Nanobody swaps against a Microbacterium alpha/beta hydrolase fold protein

Our target is an alpha/beta hydrolase fold-5 domain-containing protein from Microbacterium, or possibly one domain of it.

The target sequence is: MRACQLSSDADGLVLFASYCASDISGSRLPVLSISGSEDGLSTPQKVADARGMLPADAVLVEIPGASHASFGAYGPQAGDGVASIPDTDVDAVVTARVGELATTLH

The starting nanobody, numbered sequentially along its chain, is: QVQLVESGGGLVQPGGSLRLSCAASRSVSSLYYVGWYRQAPGKERESVASHLRSGSTYYADSVKGRFTISRDNAKNTVYLQMNSLKPEDTAVYYCTTDAPYYRQNSWGQGTQVTVSS

The two are predicted to dock like this:
């Protein structure tokens, strides 16, 4: 869970395996949220419950087979689910989606 | 939205086989992945299998060796071949995808699979 404090010079916000605790639904900044179906910490339900904290045009993507650890450099954490997809394939989707966001910023 | 239409569900005896299809409104080779999820009554939706754009495939442990996901680019369709079916495989099966520049995953309406004597 993140407080989602926006800096005045941000070009956009990318959330990996996380969700906002603070209401930024009024922000004009582009938001990309990428999460995993097997995330036992930032669960699909928690990400869905927090959707209203993001702008209406936020992009939300759930990667099948990814766990919380799939989005970090660390190994498994207690309470996390078990990934069924290698980290390198998660990284490929993340890189593609982040690249798309970057090409659409003005 | 990518439109996804699942088909091929039905009633089958334990040990039987079914093949599910997920027809997409966009070229399936351009999608980042196509995944199959399932949801049984009273349970949370769970990931079953995924087919990445690269051609890589991944499976939940509970279905490995029994289920096979495949992609037919000419028909814009992804298949889930389900063999050696067990009563525990009873669920509504959904396909889902992520595509370039779309705001969220696209989901089909689901197809029921029932494994029962």
């Amino acid at each position: 869970m993140r407080a989602c404090q926006l800096s005045s010079d941000a070009d956009g916000l990318v959330l990996f395996a996380s969700y906002c605790a603070s209401d930024i639904s009024g922000s004009r900044l582009p938001v990309l949220s990428i999460s995993g179906s097997e995330d036992g910490l930032s669960t699909p339900q928690k990400v869905a419950d927090a959707r209203g904290m993001l702008p209406a045009d936020a992009v939300l993507v759930e990667i099948p087979g990814a766990s919380h650890a799939s989005f970090g450099a660390y190994g498994p954490q207690a309470g996390d689910g078990v990934a069924s997809i290698p980290d390198t394939d998660v990284d490929a989707v993340v890189t593609a989606r982040v690249g798309e966001l970057a090409t659409t910023l003005h | 939205q990518v439109q996804l239409v699942e088909s091929g569900g039905g009633l089958v005896q334990p040990g039987g086989s079914l093949r599910l299809s997920c027809a997409a409104s966009r070229s399936v080779s351009s999608l980042y992945y196509v995944g199959w999820y399932r949801q049984a009554p009273g349970k949370e939706r769970e990931s079953v299998a995924s087919h990445l754009r690269s051609g890589s495939t991944y499976y939940a442990d509970s279905v490995k060796g029994r289920f096979t996901i495949s992609r037919d680019n000419a028909k814009n369709t992804v298949y889930l071949q389900m063999n050696s079916l067990k009563p525990e495989d009873t669920a509504v099966y959904y396909c889902t995808t992520d595509a370039p520049y779309y705001r969220q995953n696209s989901w089909g309406q689901g197809t029921q699979v029932t494994v029962s004597s």

All the structures here come from models, and every effect on binding is predicted from those modelled interfaces rather than measured.

We begin with a mutant carrying Y59W in CDR2 and P100I in CDR3, which is predicted to destabilize the complex. In the starting nanobody, our template, Tyr59 only grazes the target's Ser84, and Pro100 its Arg97 and Glu100. The mutant has no reliable pose, and such faint contacts explain little, though losing proline may loosen the loop.

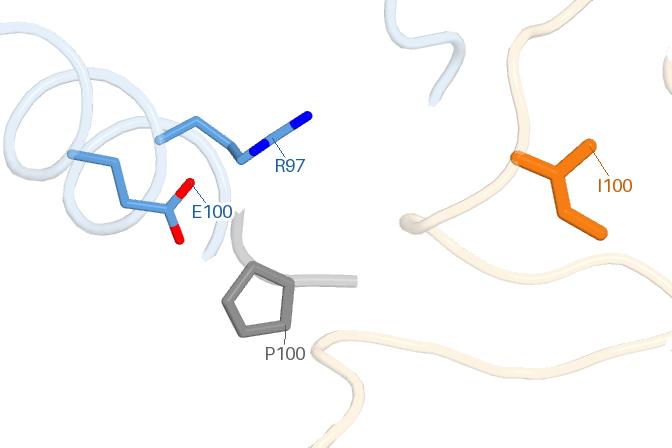
P100I laid onto the template's pose near the target's Arg97 and Glu100, with the old side chain gray, the new one orange and target residues blue. Here and below, any dashes link polar atoms that lie close in one sampled model; only those that persist from model to model count as bonds in the text.

Next come Y32R in CDR1 and Y101N in CDR3, and they are predicted to destabilize the complex severely. Tyr32 lies against the target's helix at Ala96, Arg97 and Glu100, hydrogen bonding to the glutamate. Tyr101 also rests on that glutamate and bonds to the target's Thr103. The mutant cannot be placed with confidence, perhaps because both rings leave the helix at once.

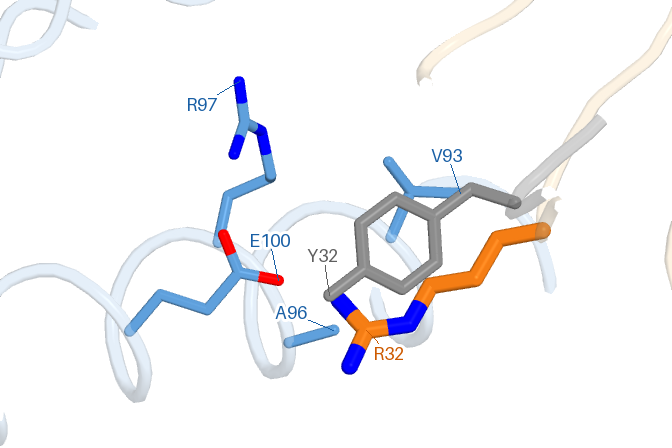
Y32R laid onto the template's pose beside the target's Val93, Ala96, Arg97 and Glu100.

Pairing Y32F with D98Y also brings a large predicted destabilization. Phenylalanine lacks the hydroxyl that Tyr32 offers the target's Glu100. In CDR3, Asp98 touches the target's Val61 and forms a salt bridge with its Arg97, which a neutral tyrosine cannot do. With no dependable pose, either loss could be responsible.

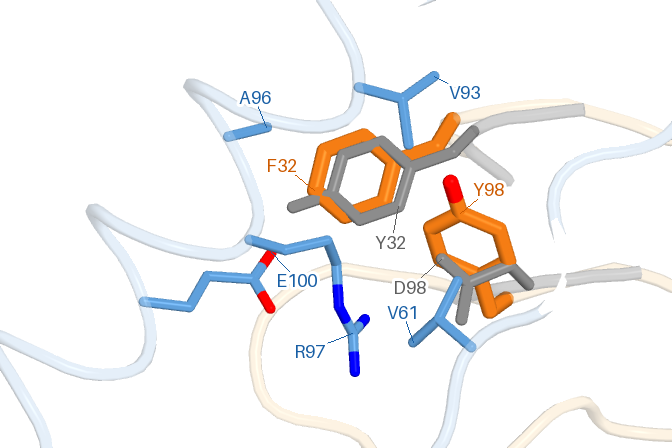
Y32F and D98Y with the target's Val61, Val93, Ala96, Arg97 and Glu100.

The mutant with D98A and Y101F is predicted to destabilize the complex. Alanine removes the charge facing the target's Arg97, while phenylalanine keeps the ring at position 101 but has no hydroxyl for the target's Thr103. The pose is again uncertain, so we can only suspect the missing salt bridge.

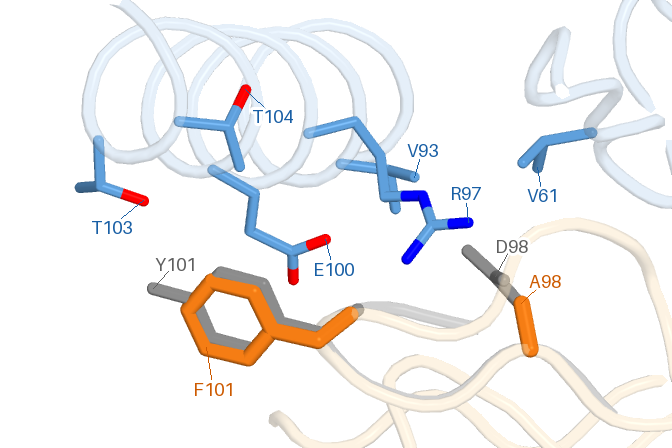
D98A and Y101F near the target's Val61, Arg97, Glu100 and Thr103.

Now take Y32W, L52I and N105T, which together destabilize the predicted complex. In the template, Leu52 of CDR2 sits against the target's Ile85 and Asp89, and Asn105 of CDR3 bonds to the backbone of its Glu62. The swaps enlarge the ring at position 32 and put branching next to the backbone at the other two sites. Any of these might spoil the fit, but no trustworthy pose emerges to tell us.

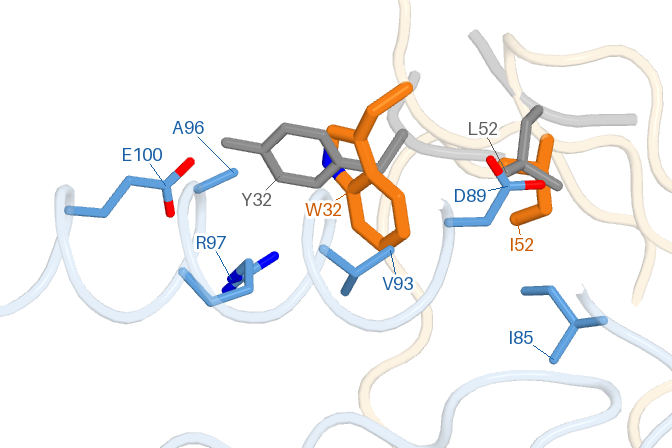
Y32W and L52I with the target's Ile85, Asp89, Ala96, Arg97 and Glu100.

With Y32F and Y33M, both in CDR1, the prediction is a less stable complex. Tyr33 bonds to the backbone of the target's Glu62 and leans on its Pro64 and Val93. Methionine has neither a ring nor a donor group, and Phe32 cannot donate to the target's Glu100. These are plausible costs, although the mutant's placement is unresolved.

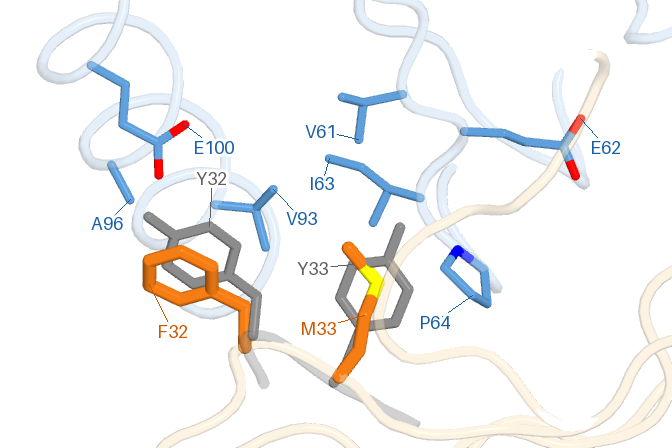
Y32F and Y33M near the target's Glu62, Pro64, Val93 and Glu100.

Y33W together with Y102S in CDR3 is predicted to stabilize the complex. Tryptophan, an aromatic donor like tyrosine, keeps the bond to the target's Glu62 backbone and the contact with Pro64, though not Val93. Ser102 keeps the backbone bond to the target's Arg97 and adds one through its side chain.

Elsewhere, the nanobody's Ser54 and Ser56 now bond to the target's Asp89, and its Glu44 meets the target's Gln45. Its Tyr37 loses contact with the target's Ser37 and Pro64, and its Tyr58 with Pro86. The gain may come from this broader resettling, and we cannot divide it between the swaps. This mutant becomes the template.

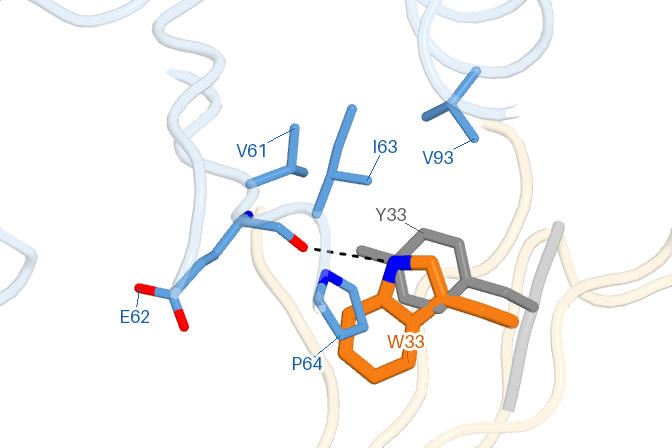
Y33W beside the target's Val61, Glu62, Ile63, Pro64 and Val93.

On that template, S54H, P100R and Q104L are predicted to destabilize the complex strongly. Ser54 in CDR2 was bonded to the target's Asp89, whereas histidine merely brushes it and Ala92. Arg100 and Leu104 in CDR3 stay as peripheral as the residues they replace, but the nanobody's Asn105 loses its bond to the target's Glu62 backbone. The lost hydrogen bonds probably outweigh a new contact from the nanobody's Arg103 to the target's Val59.

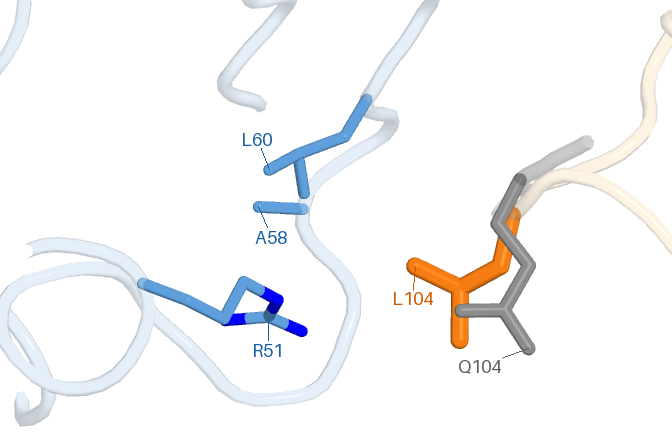
Q104L near the target's Arg51, Ala58 and Leu60.

A steep fall in predicted stability follows Y58V and D98K. In this template, Tyr58 of CDR2 bonds to the target's Glu38 and spreads over its Pro64, Gly65, Ser84 and Ile85, more surface than valine could cover. Lysine at position 98 puts a positive charge where aspartate paired with the target's Arg97. Repulsion is a reasonable guess, but there is no credible pose to check.

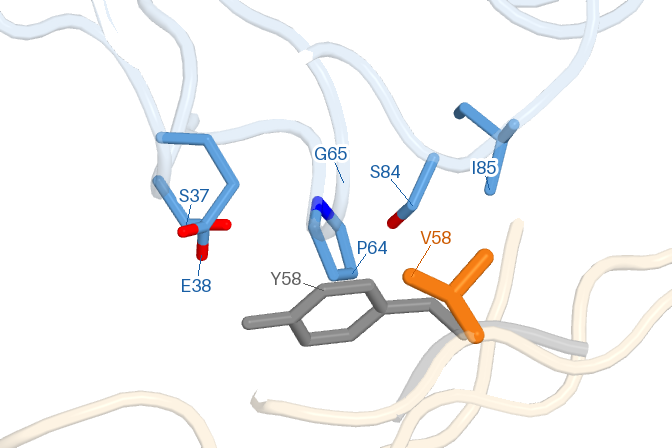
Y58V laid onto the template's pose among the target's Glu38, Pro64, Gly65, Ser84 and Ile85.

The CDR3 swaps Y101H and Q104R are predicted to stabilize the complex. His101 preserves tyrosine's backbone bond and contact with the target's Glu100. Gln104 hardly reached the target's Leu60, while arginine lies along it and bonds to the backbone of Ala58. That added reach is the likelier source of the gain, even though it brings a like charge near the target's Arg51. We carry both swaps into the template.

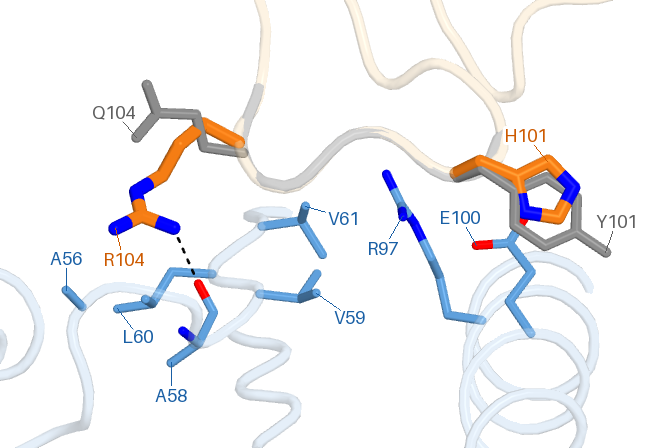
Y101H and Q104R with the target's Ala58, Leu60, Arg97 and Glu100.

What about S102K and R103H? They are predicted to destabilize the complex sharply. Lys102 keeps the backbone bond to the target's Arg97 but loses serine's side-chain bond, and it sets a positive charge near that arginine. His103 retains arginine's contact with the target's Asp57 and backbone pairing with Leu60, and also touches Val59.

The effects spread, as the nanobody's Trp33 loses its bond to the target's Glu62, and its Arg104 and Asn105 slip off Leu60 and Val61. The whole fit may have shifted.

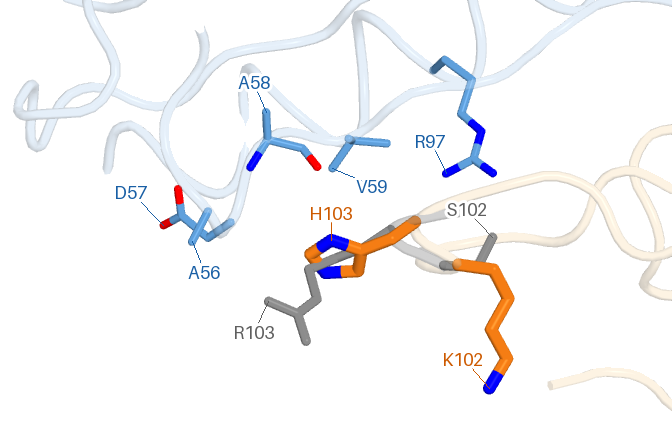
S102K and R103H near the target's Asp57, Val59 and Arg97.

Combining Y32F, S56F and A99L gives a much less stable predicted complex. Phe32 loses the bond to the target's Glu100 and slides along the helix toward Ala92 and Val93. Phe56 trades serine's bond to the target's Asp89 for contact with Ser84, Ile85 and Pro86, and Leu99 lacks alanine's backbone bond to Arg97. The nanobody's Trp33 bond to the target's Glu62 and contacts with its Val61 also go. Greasier side chains apparently fail to repay the polar losses.

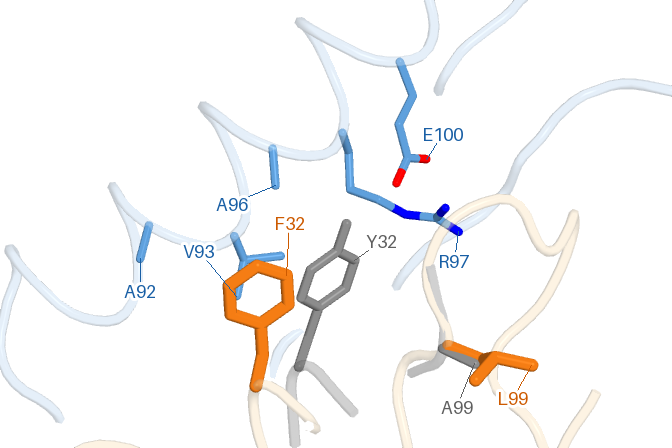
Y32F and A99L with the target's Ala92, Val93, Ala96, Arg97 and Glu100.

L52Y with D98G is predicted to destabilize the complex. Tyr52 keeps leucine's contacts with the target's Ile85 and Asp89 and adds a bond to the Pro64 backbone. Gly98, however, gives up the salt bridge to the target's Arg97 and the contact with Val61. The nanobody's Ser102 also loses its side-chain bond to that arginine, and Trp33 and Asn105 loosen on the target's strand. Suspicion falls on glycine, since every mutant lacking Asp98 has fared worse.

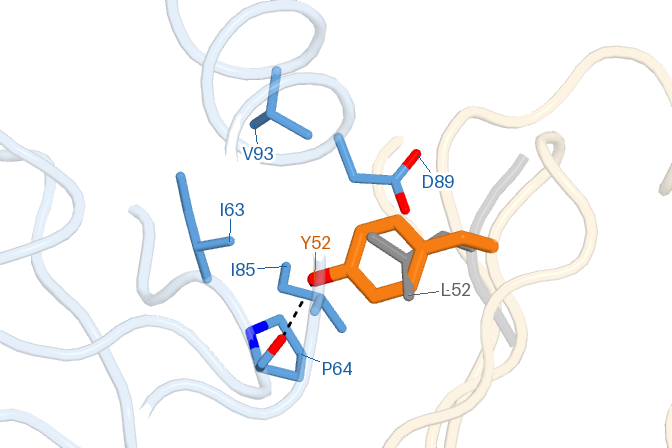
L52Y among the target's Ile63, Pro64, Ile85, Asp89 and Val93.

Swapping in S56Y and S102H leaves predicted stability essentially unchanged. Tyr56 gives up serine's bond to the target's Asp89, but bonds to the Ser84 backbone and rests on Ile85 and Pro86. His102 keeps only the backbone bond to the target's Arg97. Gains and losses seem to cancel, so neither serine looks indispensable. The template stays.

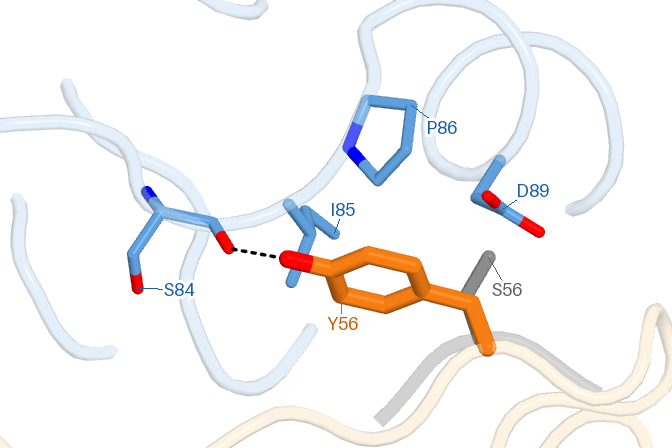
S56Y beside the target's Ser84, Ile85, Pro86 and Asp89.

Y58S and R104L likewise have little effect on the predicted complex. Ser58 replaces tyrosine's broad footprint with a hydrogen bond to the target's Ser84. Leu104 stays on the target's Leu60, shedding both the bond to Ala58 and the like charge near Arg51. We keep the template, but the ring at position 58 appears dispensable, which points toward D98K in the earlier mutant with Y58V.

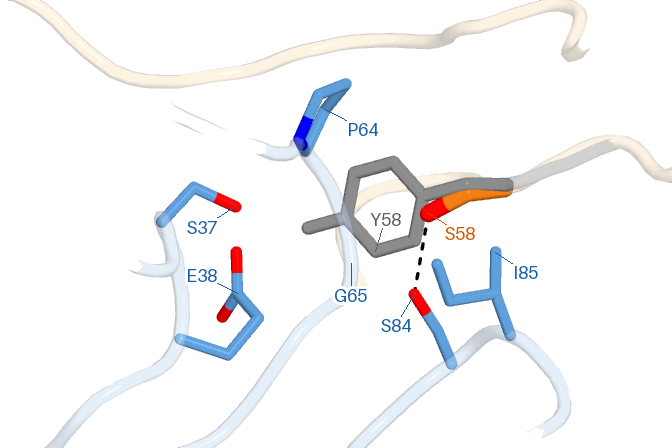
Y58S near the target's Glu38, Pro64, Gly65, Ser84 and Ile85.

Now Y58I, P100Q and H101K arrive together, and they are predicted to stabilize the complex. Ile58 loses tyrosine's bond to the target's Glu38 but still fits against Pro64, Ser84 and Ile85, a partly nonpolar patch suited to it. Gln100 remains marginal, and Lys101 holds the target's Glu100 as histidine did, with a complementary charge. The nanobody's Trp33 even loses its bond to the target's Glu62, so the contacts do not readily explain the gain. All three swaps join the template.

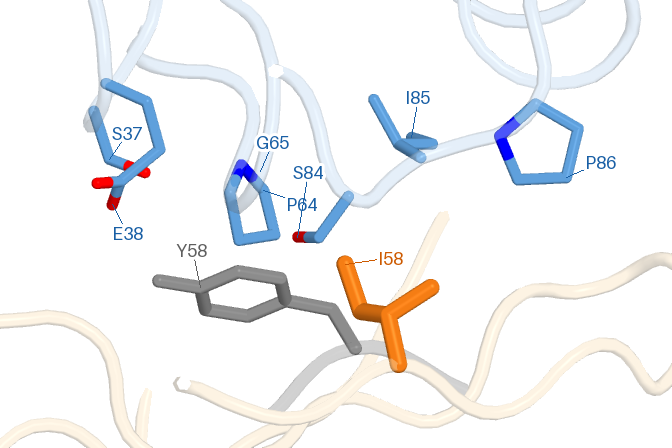
Y58I among the target's Glu38, Pro64, Ser84 and Ile85.

The mutant with Y32F, R103K and R104K is predicted to destabilize the complex. Phe32 again leaves the target's Glu100, settling on Val93 and Ala96, and the nanobody's Lys101 loses its packing against that glutamate. Lys103 keeps the backbone pairing with the target's Leu60 but misses Asp57. Lys104 loses the bond to the target's Ala58 and only skims Leu60. The missing Tyr32 hydroxyl is a recurring suspect, though it is never removed alone.

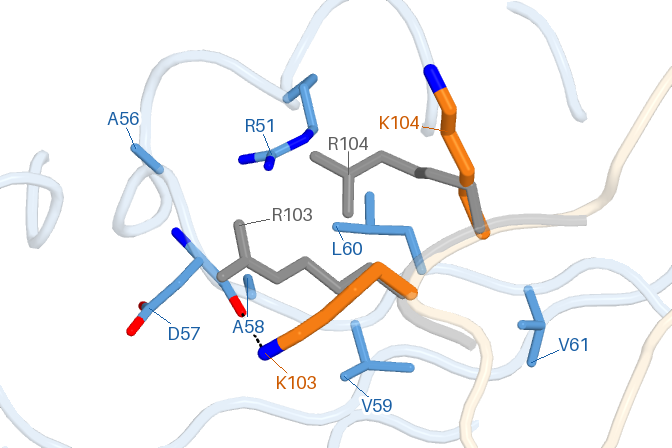
R103K and R104K near the target's Arg51, Asp57, Ala58 and Leu60.

With R53S and K101H, predicted stability holds about level. Position 53 in CDR2 makes no lasting contact with either side chain. His101 reproduces lysine's hold on the target's Glu100, and the nanobody's Tyr37 regains the target's Ser37. This suggests that lysine's charge contributed little to the earlier gain. The template is unchanged.

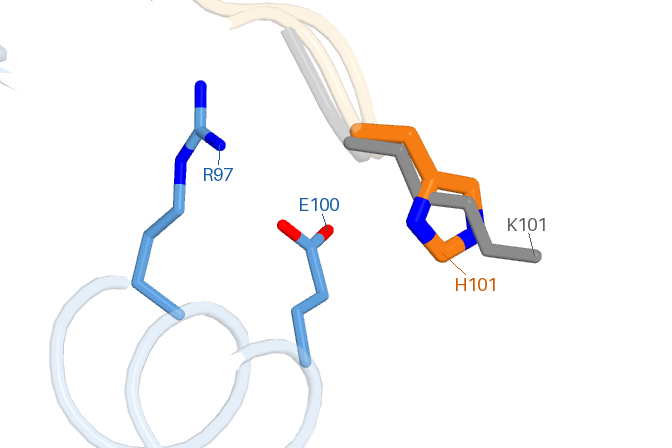
K101H beside the target's Arg97 and Glu100.

S50T, A99Y and R103K are predicted neither to stabilize nor to destabilize the complex appreciably. Thr50 in CDR2 touches the target's Pro64 as serine did, although the nanobody's Ile58 loses that contact. Tyr99 forfeits the backbone bond to the target's Arg97, and Lys103 again pairs with Leu60 while missing Asp57. Those losses seem tolerable, which suggests that R103K was not the main problem in its earlier mutant. We retain the template.

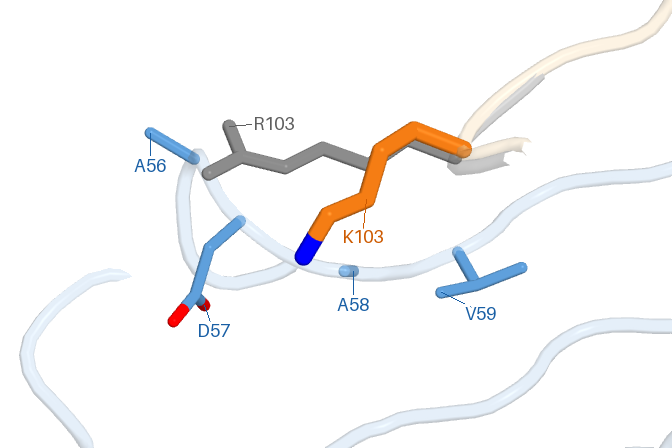
R103K near the target's Ala56, Asp57, Ala58 and Val59.

That template is the best design overall. It carries Y33W, Y58I, P100Q, Y101K, Y102S and Q104R, has a confidently modelled interface, and is predicted to form a far more stable complex than the start.

Its sequence is: QVQLVESGGGLVQPGGSLRLSCAASRSVSSLYWVGWYRQAPGKERESVASHLRSGSTIYADSVKGRFTISRDNAKNTVYLQMNSLKPEDTAVYYCTTDAQKSRRNSWGQGTQVTVSS

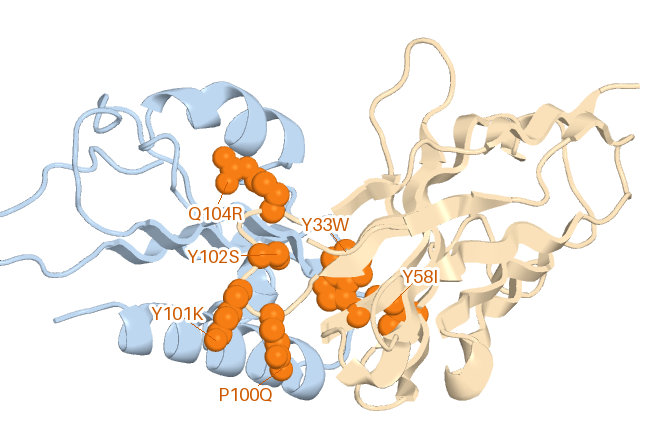
The whole final complex, with the target pale blue, the nanobody pale orange and side chains that differ from the start as orange spheres.

So what does this target want? Along its helix, the predictions favor Tyr32 on the nanobody, with its ring on the target's Ala96 and Arg97 and its hydroxyl at Glu100. They favor Asp98 opposite the target's Arg97, supported by serine or perhaps histidine at nanobody position 102. Position 101 binds the target's Glu100 through its backbone and accepts histidine or lysine.

Along the target's strand, they favor backbone pairing from nanobody position 103 to Leu60, a side chain at 104 that lies on that leucine, and Asn105 and Tyr37 bonding to the target's Glu62. The target's Pro64 and Ile85 suit nonpolar cover from the nanobody's Trp33, Leu52 and Ile58, while its Asp89 suits the small hydroxyl donors Ser54 and Ser56.

The predictions argue against replacing Tyr32 or Asp98, against lysine at 98 or 102 near the target's Arg97, and against histidine at 54. Every swap came with others, so these preferences remain inferences about modelled complexes.